Fitting an antibody to a DUF6894 domain

A surface that mixes oily side chains with charges of both signs sets a binder a chemical problem: it must cover the nonpolar parts without stripping water from a charge and leaving it unpartnered. Such a site lies on the target here, a DUF6894 domain-containing protein from Alphaproteobacteria, and the binder is an antibody Fv. All structures and binding effects are computational predictions, and nothing is measured by experiment.

Target sequence: MPRFFFHIRDSDSFEIDPEGVEFDSVEDAIVDAKAAAREMMAEMLRTGQPLDGQRFEIADERGRVIEILPFRSVLNLQ

Starting design: VH: DVQLQESGPGLVKPSQSLSLTCSVTGYTISKYVIDSWIRQFPGNKLEWMGYIGSLGDTIFNPSLKSRFSITRDTSKNQFFLKLNSVTTEDTATYYCTRRDVDDDDGLFWGQGTSVTVSS VL: DIQLTQTTSSLSASLGDRVTISCRASQDIGKSLNWYQQKPDGTVKLLIYYADNLASGVPSRFTASGSGRDYSLAISNLEQEDIATYFCQQDRYPPYTFGGGTKLEIK

Computed backbone of the complex, before any changes:
């Protein structure tokens, strides 16, 4: 199964995912990234941490970016 | 057989905005692509300007972030560059690229378009 | 930013020769290095991806190797069509960066 890496970028930093996770497809990796972003934002809100425009840069095993997912894009705000 | 072609003005005056269009024909294997702009200065130095992902988000070269944007019209299979407040230092050949994220060597370059910034 | 250094800016060689072009990264980029050929008319073509994989349609006389910080492109049995400038490029960490290029001329 292909392995995908979920690097985190914000305005001041770029956090590398050194291990990655295996998924059957790009679509499955993106679905998982959306779920992870929801969980991380929930924790940031609970602990009072600022929402600094974090985003996933989802990369393949060769380090090539396949998609960019802003954490805030997963929120349903009215 | 994906093909890309840049289009736009070849001459822009300082302080104006540069707008370029990349028109894409053909299919990628994946519905997920990474679309980029790259420019080459006189003297052959290449600079990656930024990319836009299939979900519409962008990453830009920090040297350009205040002046530069990339947008996409998926219905026309086109993506665009806008560079504000140009100077003569923005004189370059501009290339667009598309990468098919499911194809190991699926990287396609446009032919390049020359842009001169001059009074 | 990751700097890529191609110490040789130009090469002159004869038809049938073998040449090697080097590229050194300022830090470990884990084989996330590509090689491009730019013809004199400005057209650009991917030759090598992920340090050592030959792109589709590229002649087998092109080969490449490297890992970590040190990478090379070799061209065997030089032909007239190989007159071009060769660039390395890293795609591990944005901003993606290019080497300064190596211009190849055939005597």

Numbering runs sequentially along each chain. Binder residues are marked heavy or light, and all others belong to the target. Each trial is compared with the parent, the best design so far, which changes only when a variant improves on it.

Problem 1. Light Tyr49, in the framework, rests against target Arg62. Estimate whether light Y49H improves, impairs or maintains binding.

Solution. It likely maintains binding, so the parent stays. The histidine hydrogen-bonds to Arg62, while heavy Arg99 and Asp104 lose contacts with target Arg64. Gains and losses may cancel.

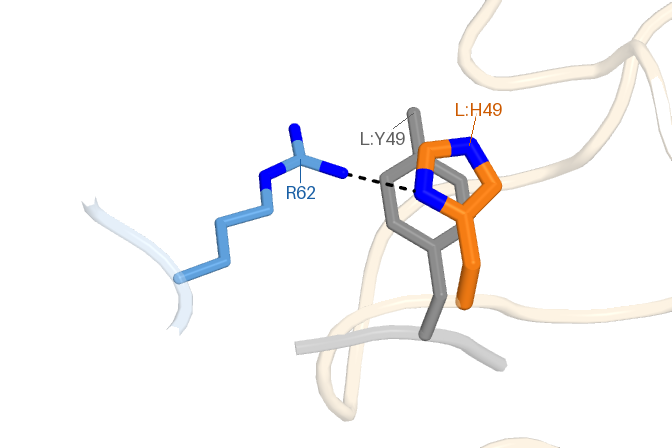
Light Y49H beside target Arg62, with the old side chain in gray, the new one in orange and the target in blue. Each close-up shows one of several predicted models, with close polar atoms joined by dashes; the discussion ignores those that don't recur across predictions.

Problem 2. Light Arg92, in CDR-L3, only grazes target Gly63. Is light R92K bad news for binding?

Solution. The predicted news is neither good nor bad. Lysine keeps the positive charge and the glancing contact, so little changes.

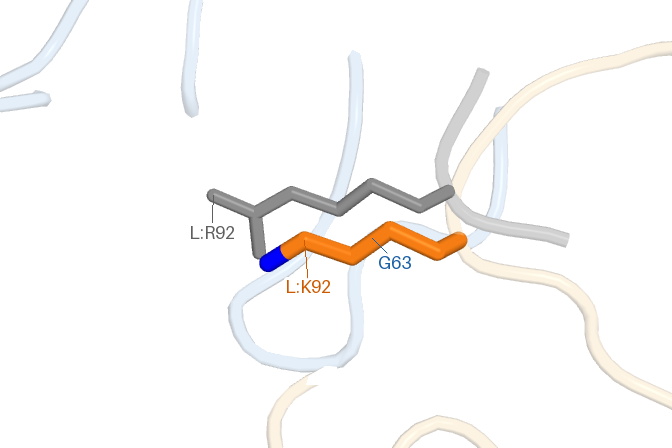
Light R92K near target Gly63.

Problem 3. Light Tyr96, in CDR-L3, brushes target Val65. Does light Y96F tend to improve or spoil binding?

Solution. It seems to do neither in the model. Phenylalanine makes no lasting target contact, and heavy Ile59 slips off target Glu57. The tyrosine hydroxyl appears dispensable.

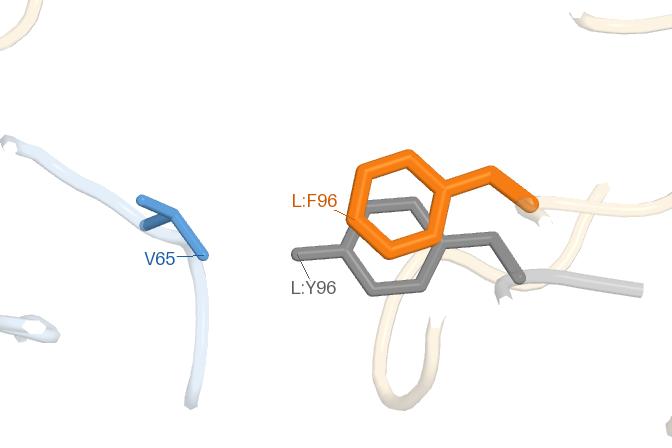
Light Y96F near target Val65.

Problem 4. Heavy Ile59, in CDR-H2, lies against target Glu57 and Ile68, and heavy Asp102, in CDR-H3, just reaches target Val26. Does heavy I59E + D102E leave affinity intact?

Solution. Predicted affinity actually increases, and this variant becomes the parent. Heavy Glu59 forms a salt bridge with target Arg55, despite sitting near the like charge of target Glu57. Heavy Glu102, a carbon longer than aspartate, settles against Val26. Either change could explain the gain.

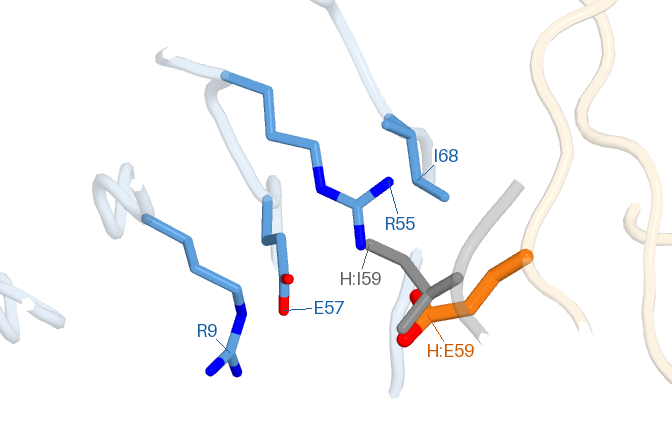
Heavy I59E among target Arg9, Arg55, Glu57 and Ile68.

Problem 5. Heavy Tyr32, in CDR-H1, covers Val26, Glu27 and Ile30 on a target helix, and heavy Tyr51, in CDR-H2, covers Val65 and Ile68. Estimate the effect of heavy Y32L + Y51W on binding.

Solution. It likely impairs binding. The leucine keeps Val26 and Glu27 but misses Ile30, while the tryptophan keeps its predecessor's partners. Poorer coverage of the helix is a plausible cause, though the bulkier tryptophan may share the blame.

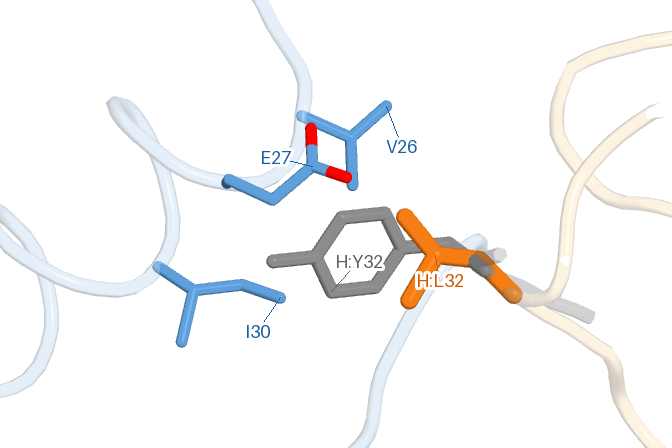
Heavy Y32L against target Val26, Glu27 and Ile30.

Problem 6. Heavy Arg99, in CDR-H3, hydrogen-bonds to the backbone of target Val65 and sits near the like-charged Arg64. Heavy Glu102 leans on Val26. Is heavy R99N + E102R bad news for binding?

Solution. Yes, the predicted news is very bad. The asparagine bonds to Arg64 instead of Val65, and the new arginine finds no steady partner. Although other hydrogen bonds appear, heavy Asp104 loses its salt bridges to target Arg62 and Arg64, suggesting that the loop rearranges at the expense of its charge pairing.

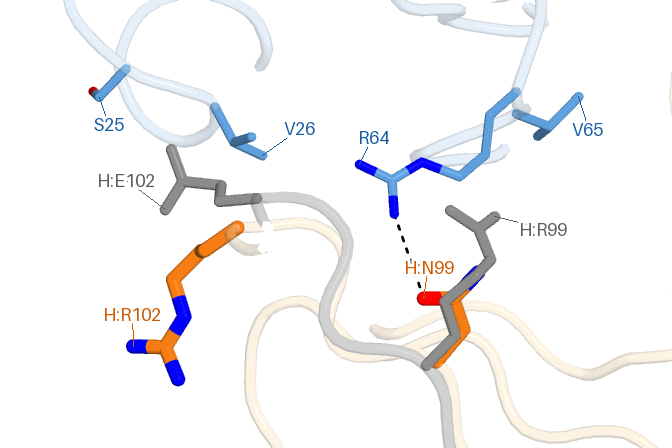
Heavy R99N + E102R with target Ser25, Val26, Arg64 and Val65.

Problem 7. Heavy Thr28, in CDR-H1, has no lasting target contact. Heavy Asp104 pairs with target Arg62 and Arg64 and makes a backbone hydrogen bond to the latter. Does heavy T28S + D104E tend to improve or spoil binding?

Solution. Neither, by prediction, and the parent stays. The serine remains idle, and the glutamate keeps these bonds while also lying against Arg62. The flexible arginines seem to accept an acid of either length.

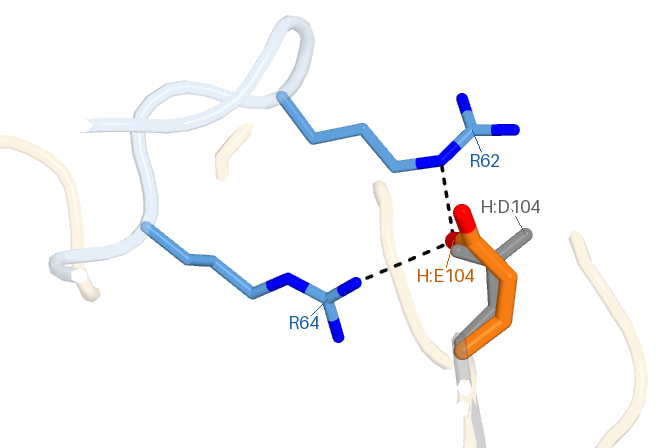
Heavy D104E with target Arg62 and Arg64.

Problem 8. In CDR-H2, heavy Ser54 makes a backbone hydrogen bond with target Glu67, and heavy Asp57 rests on target Ile68 and Pro70. Does heavy S54Y + D57E leave affinity intact?

Solution. Computed affinity rises, and both substitutions pass into the new parent. The partners stay the same, so the contacts do not explain the gain or say which substitution earns it.

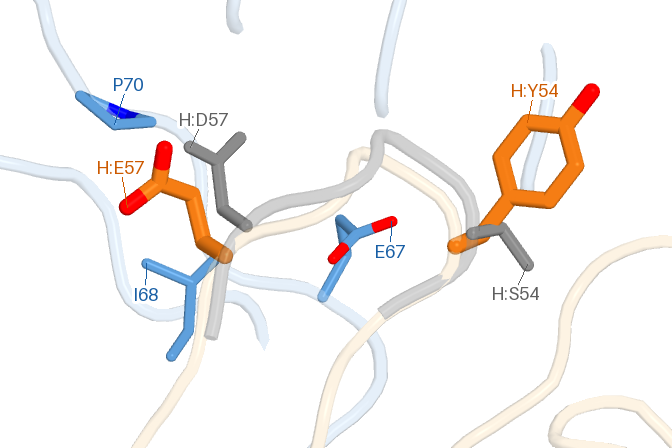
Heavy S54Y + D57E along target Glu67, Ile68 and Pro70.

Problem 9. Heavy Glu102 now both touches target Val26 and hydrogen-bonds to its backbone, while light Tyr96 skims Val65. Estimate the effect of heavy E102V + light Y96Q on binding.

Solution. It likely impairs binding. The short valine hardly reaches Val26, and its side chain cannot hydrogen-bond. The glutamine holds no target contact, and heavy Ile34 loses Val65. Weaker coverage of either target valine could be responsible.

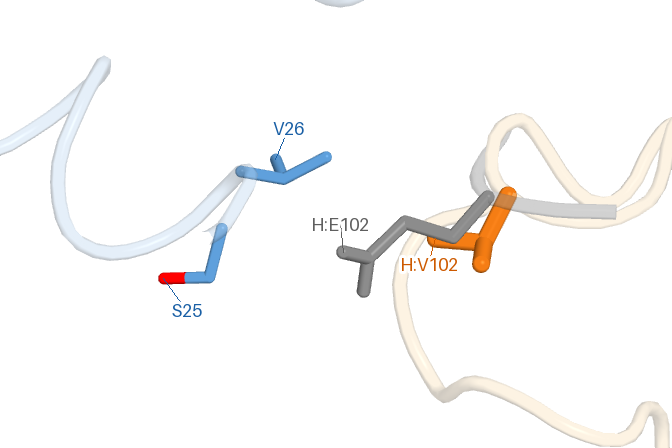
Heavy E102V near target Ser25 and Val26.

Problem 10. Heavy Leu55, in CDR-H2, lies along target Glu67 and makes a backbone hydrogen bond with it. Is heavy L55I bad news for binding?

Solution. It is predicted to be neither good nor bad. Isoleucine keeps both interactions, as might be expected of an equally large aliphatic side chain. The parent retains leucine.

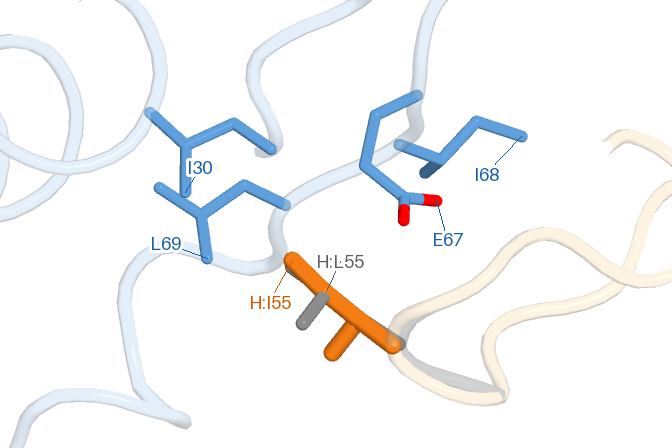
Heavy L55I among target Ile30, Glu67, Ile68 and Leu69.

Problem 11. In this parent, heavy Glu59 sits near target Glu57 without a steady salt bridge, and heavy Glu102 holds Val26. Does heavy E59I + E102Q tend to improve or spoil binding?

Solution. It spoils predicted binding severely. The isoleucine meets Ile68, the glutamine keeps the packing and hydrogen bond at Val26, and heavy Ile34 shifts from Val65 to Ile66. These contacts hardly explain so large a loss. Removing two negative charges from a binder facing an arginine-rich site may matter.

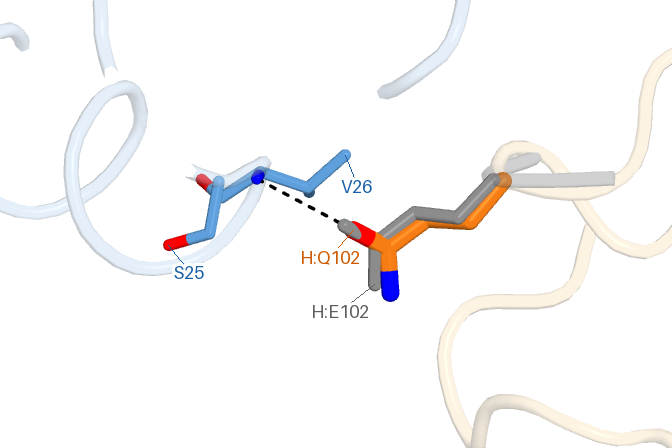
Heavy E102Q beside target Ser25 and Val26.

Problem 12. Heavy Ile34, in CDR-H1, touches target Val65, and heavy Glu102 is bonded to the Val26 backbone. Does heavy I34Y + E102D leave affinity intact?

Solution. No, predicted affinity drops steeply. The variant cannot be placed reliably on the target, so its contacts are unknown. The starting design accommodates aspartate at heavy 102, which casts suspicion on crowding by the tyrosine without proving it.

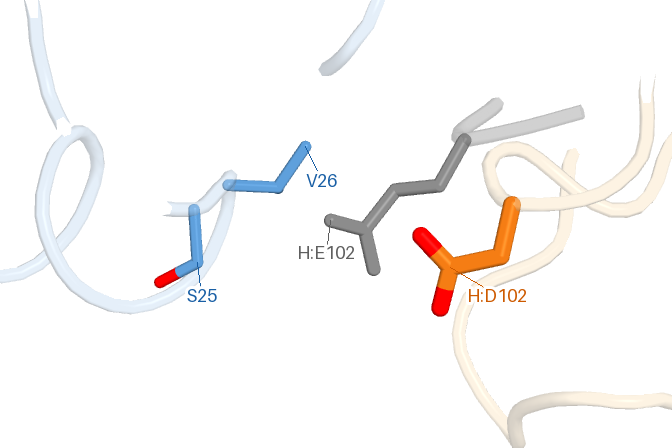
Heavy E102D near target Ser25 and Val26, with the variant laid onto the parent's pose.

Problem 13. Heavy Leu55 lies along target Glu67, and heavy Glu57 rests on target Ile68 and Pro70. Estimate the effect of heavy L55I + E57N on binding.

Solution. It likely maintains binding, and the parent stays. The isoleucine also reaches Ile30, and the asparagine adds a hydrogen bond to the Ile68 backbone, while heavy Tyr32 loses Ile30 and heavy Glu102 loses its hydrogen bond. Since L55I alone is neutral, heavy 57 apparently needs no charge.

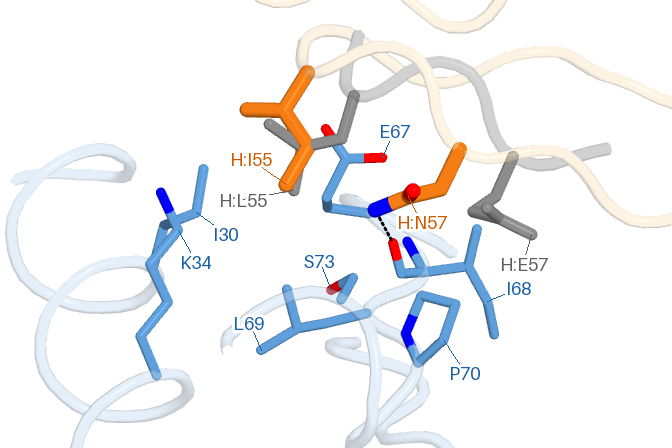
Heavy L55I + E57N with target Ile30, Glu67, Ile68 and Pro70.

Problem 14. Heavy Glu57 still faces target Ile68 and Pro70. Is heavy E57F bad news for binding?

Solution. No, the prediction is good news, and this variant becomes the parent. The ring lies against Pro70 and Ser73, giving up Ile68. Elsewhere heavy Ile34 gains Ile66, light Tyr93 gains Phe14 and light Pro94 gains Arg9, though heavy Glu102 loses its hydrogen bond. Aromatic rings stack well on proline, which probably suits this spot better than a carboxylate does.

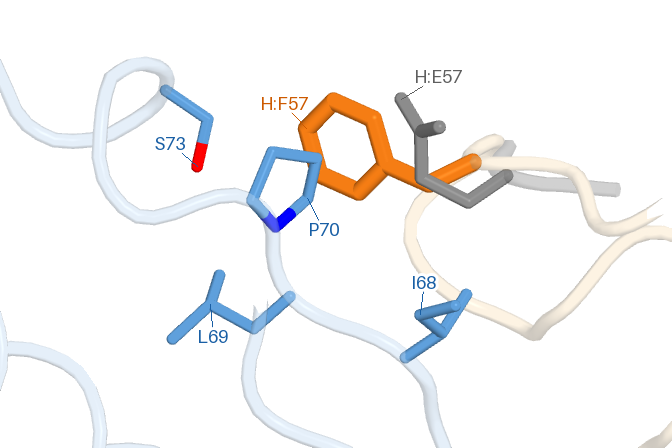
Heavy E57F with target Ile68, Leu69, Pro70 and Ser73.

Problem 15. Heavy Val101, in CDR-H3, sits against Ile66 on a target strand. Does heavy V101M tend to improve or spoil binding?

Solution. It spoils modelled binding badly. Methionine still touches Ile66, but heavy Ile34 and Arg99 let go of Val65, and heavy Asp104 loses its backbone hydrogen bond to Arg64. The longer side chain probably pushes its neighbors off the target.

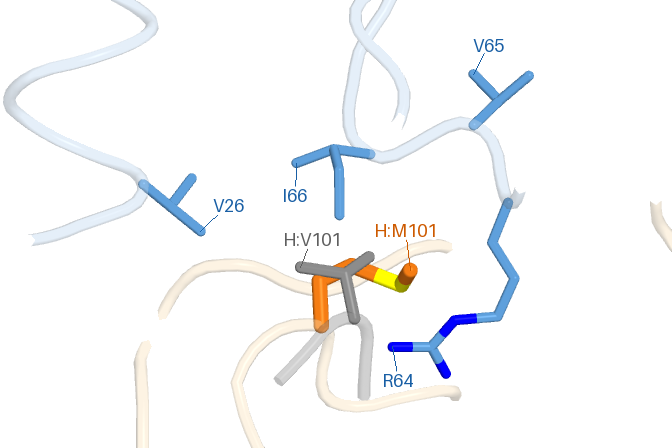
Heavy V101M among target Val26, Arg64, Val65 and Ile66.

Problem 16. Heavy Thr58, in CDR-H2, makes only faint contact with target Ile68, as does light Arg92 with Gly63. Does heavy T58R + light R92Y leave affinity intact?

Solution. No, predicted affinity drops. The arginine merely brushes Ile68, and the tyrosine skims Phe14 and Ile16. Light Tyr49 gains Arg62, while heavy Ile34 loses Ile66. These small shifts give no clear cause.

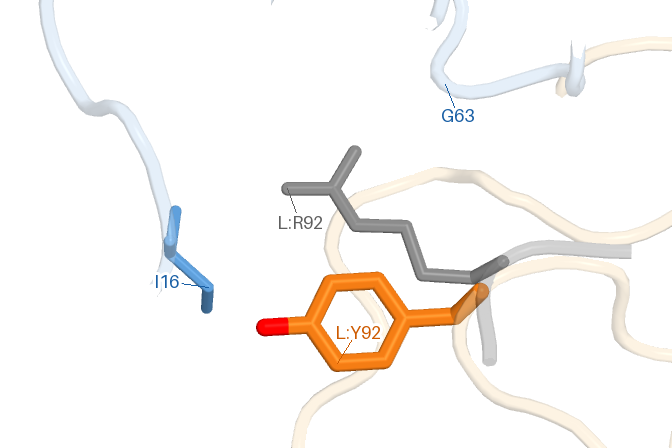
Light R92Y near target Ile16 and Gly63.

Problem 17. Heavy Glu59 now touches target Arg9 and pairs with Arg55, close to target Glu57. Light Tyr96 grazes Val65. Estimate the effect of heavy E59Q + light Y96W on binding.

Solution. It likely maintains binding, so the parent stays. The glutamine trades the salt bridge for contact with Ile68, the tryptophan settles on Val65, and heavy Thr58 gains a backbone hydrogen bond with Arg55. Light Tyr93 loses Phe14, and light Pro94 loses Arg9. Either the salt bridge is worth little or the new contacts make up for it.

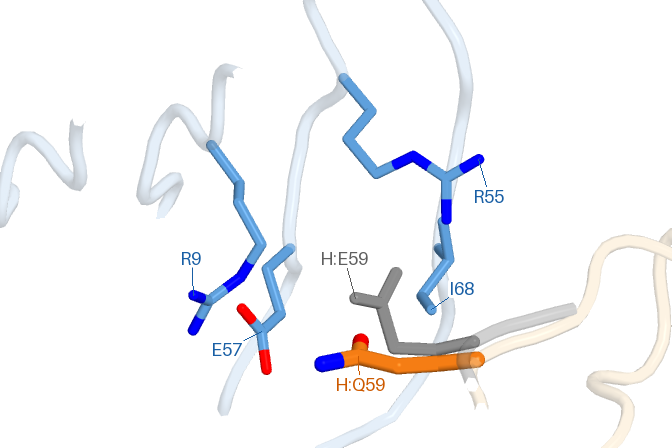
Heavy E59Q among target Arg9, Arg55, Glu57 and Ile68.

Problem 18. Heavy Leu55 keeps its side-chain contact and backbone hydrogen bond with target Glu67. Is heavy L55F bad news for binding?

Solution. Yes, predicted binding falls sharply. Phenylalanine keeps both interactions and adds Ile30, so the contacts do not account for the loss. Isoleucine reaches Ile30 harmlessly in trial 13, which suggests that the ring is too bulky or rigid here.

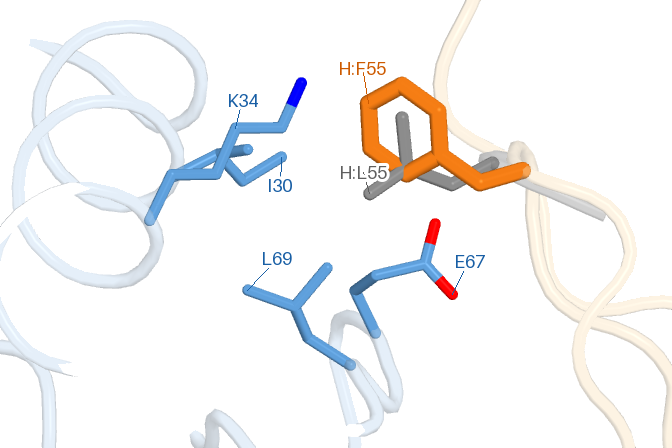
Heavy L55F among target Ile30, Lys34, Glu67 and Leu69.

The best design is the variant from trial 14, carrying heavy S54Y + D57F + I59E + D102E and an unchanged light chain. It is predicted to bind far better than the start, with a confidently modelled interface.

Final design: VH: DVQLQESGPGLVKPSQSLSLTCSVTGYTISKYVIDSWIRQFPGNKLEWMGYIGYLGFTEFNPSLKSRFSITRDTSKNQFFLKLNSVTTEDTATYYCTRRDVEDDDGLFWGQGTSVTVSS VL: DIQLTQTTSSLSASLGDRVTISCRASQDIGKSLNWYQQKPDGTVKLLIYYADNLASGVPSRFTASGSGRDYSLAISNLEQEDIATYFCQQDRYPPYTFGGGTKLEIK

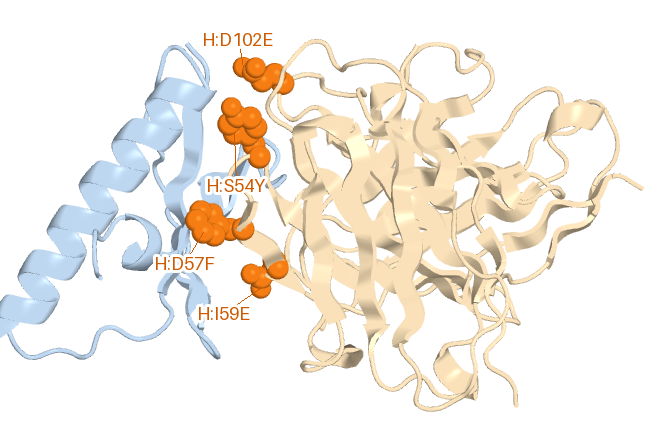
The final complex, with the target pale blue, the binder pale orange and the side chains that differ from the start as orange spheres.

The predictions favor a binder that follows the target from Arg62 to Pro70. The arginines at the start of this stretch suit an acid at heavy 104, either aspartate or glutamate. The nonpolar Val65, Ile66 and Ile68 are covered by heavy Ile34, Tyr51 and a compact Val101, while heavy Arg99 bonds to the Val65 backbone. Glu67 takes backbone hydrogen bonds from heavy Tyr54 and Leu55, with isoleucine an equal alternative at heavy 55. Pro70 favors an aromatic ring at heavy 57, the only gain traced to a single substitution.

Around this core, the predictions favor heavy Tyr32 and Glu102 against the helix bearing Val26, and heavy Glu59 near Arg55, though that evidence comes from paired substitutions and glutamine serves at heavy 59 alongside light Trp96. Light 49, 92 and 96 tolerate conservative changes. The predictions argue against methionine at heavy 101 and phenylalanine at heavy 55 and, less certainly, against tyrosine at heavy 34, giving up both glutamates at heavy 59 and 102, or unsettling the CDR-H3 salt bridges.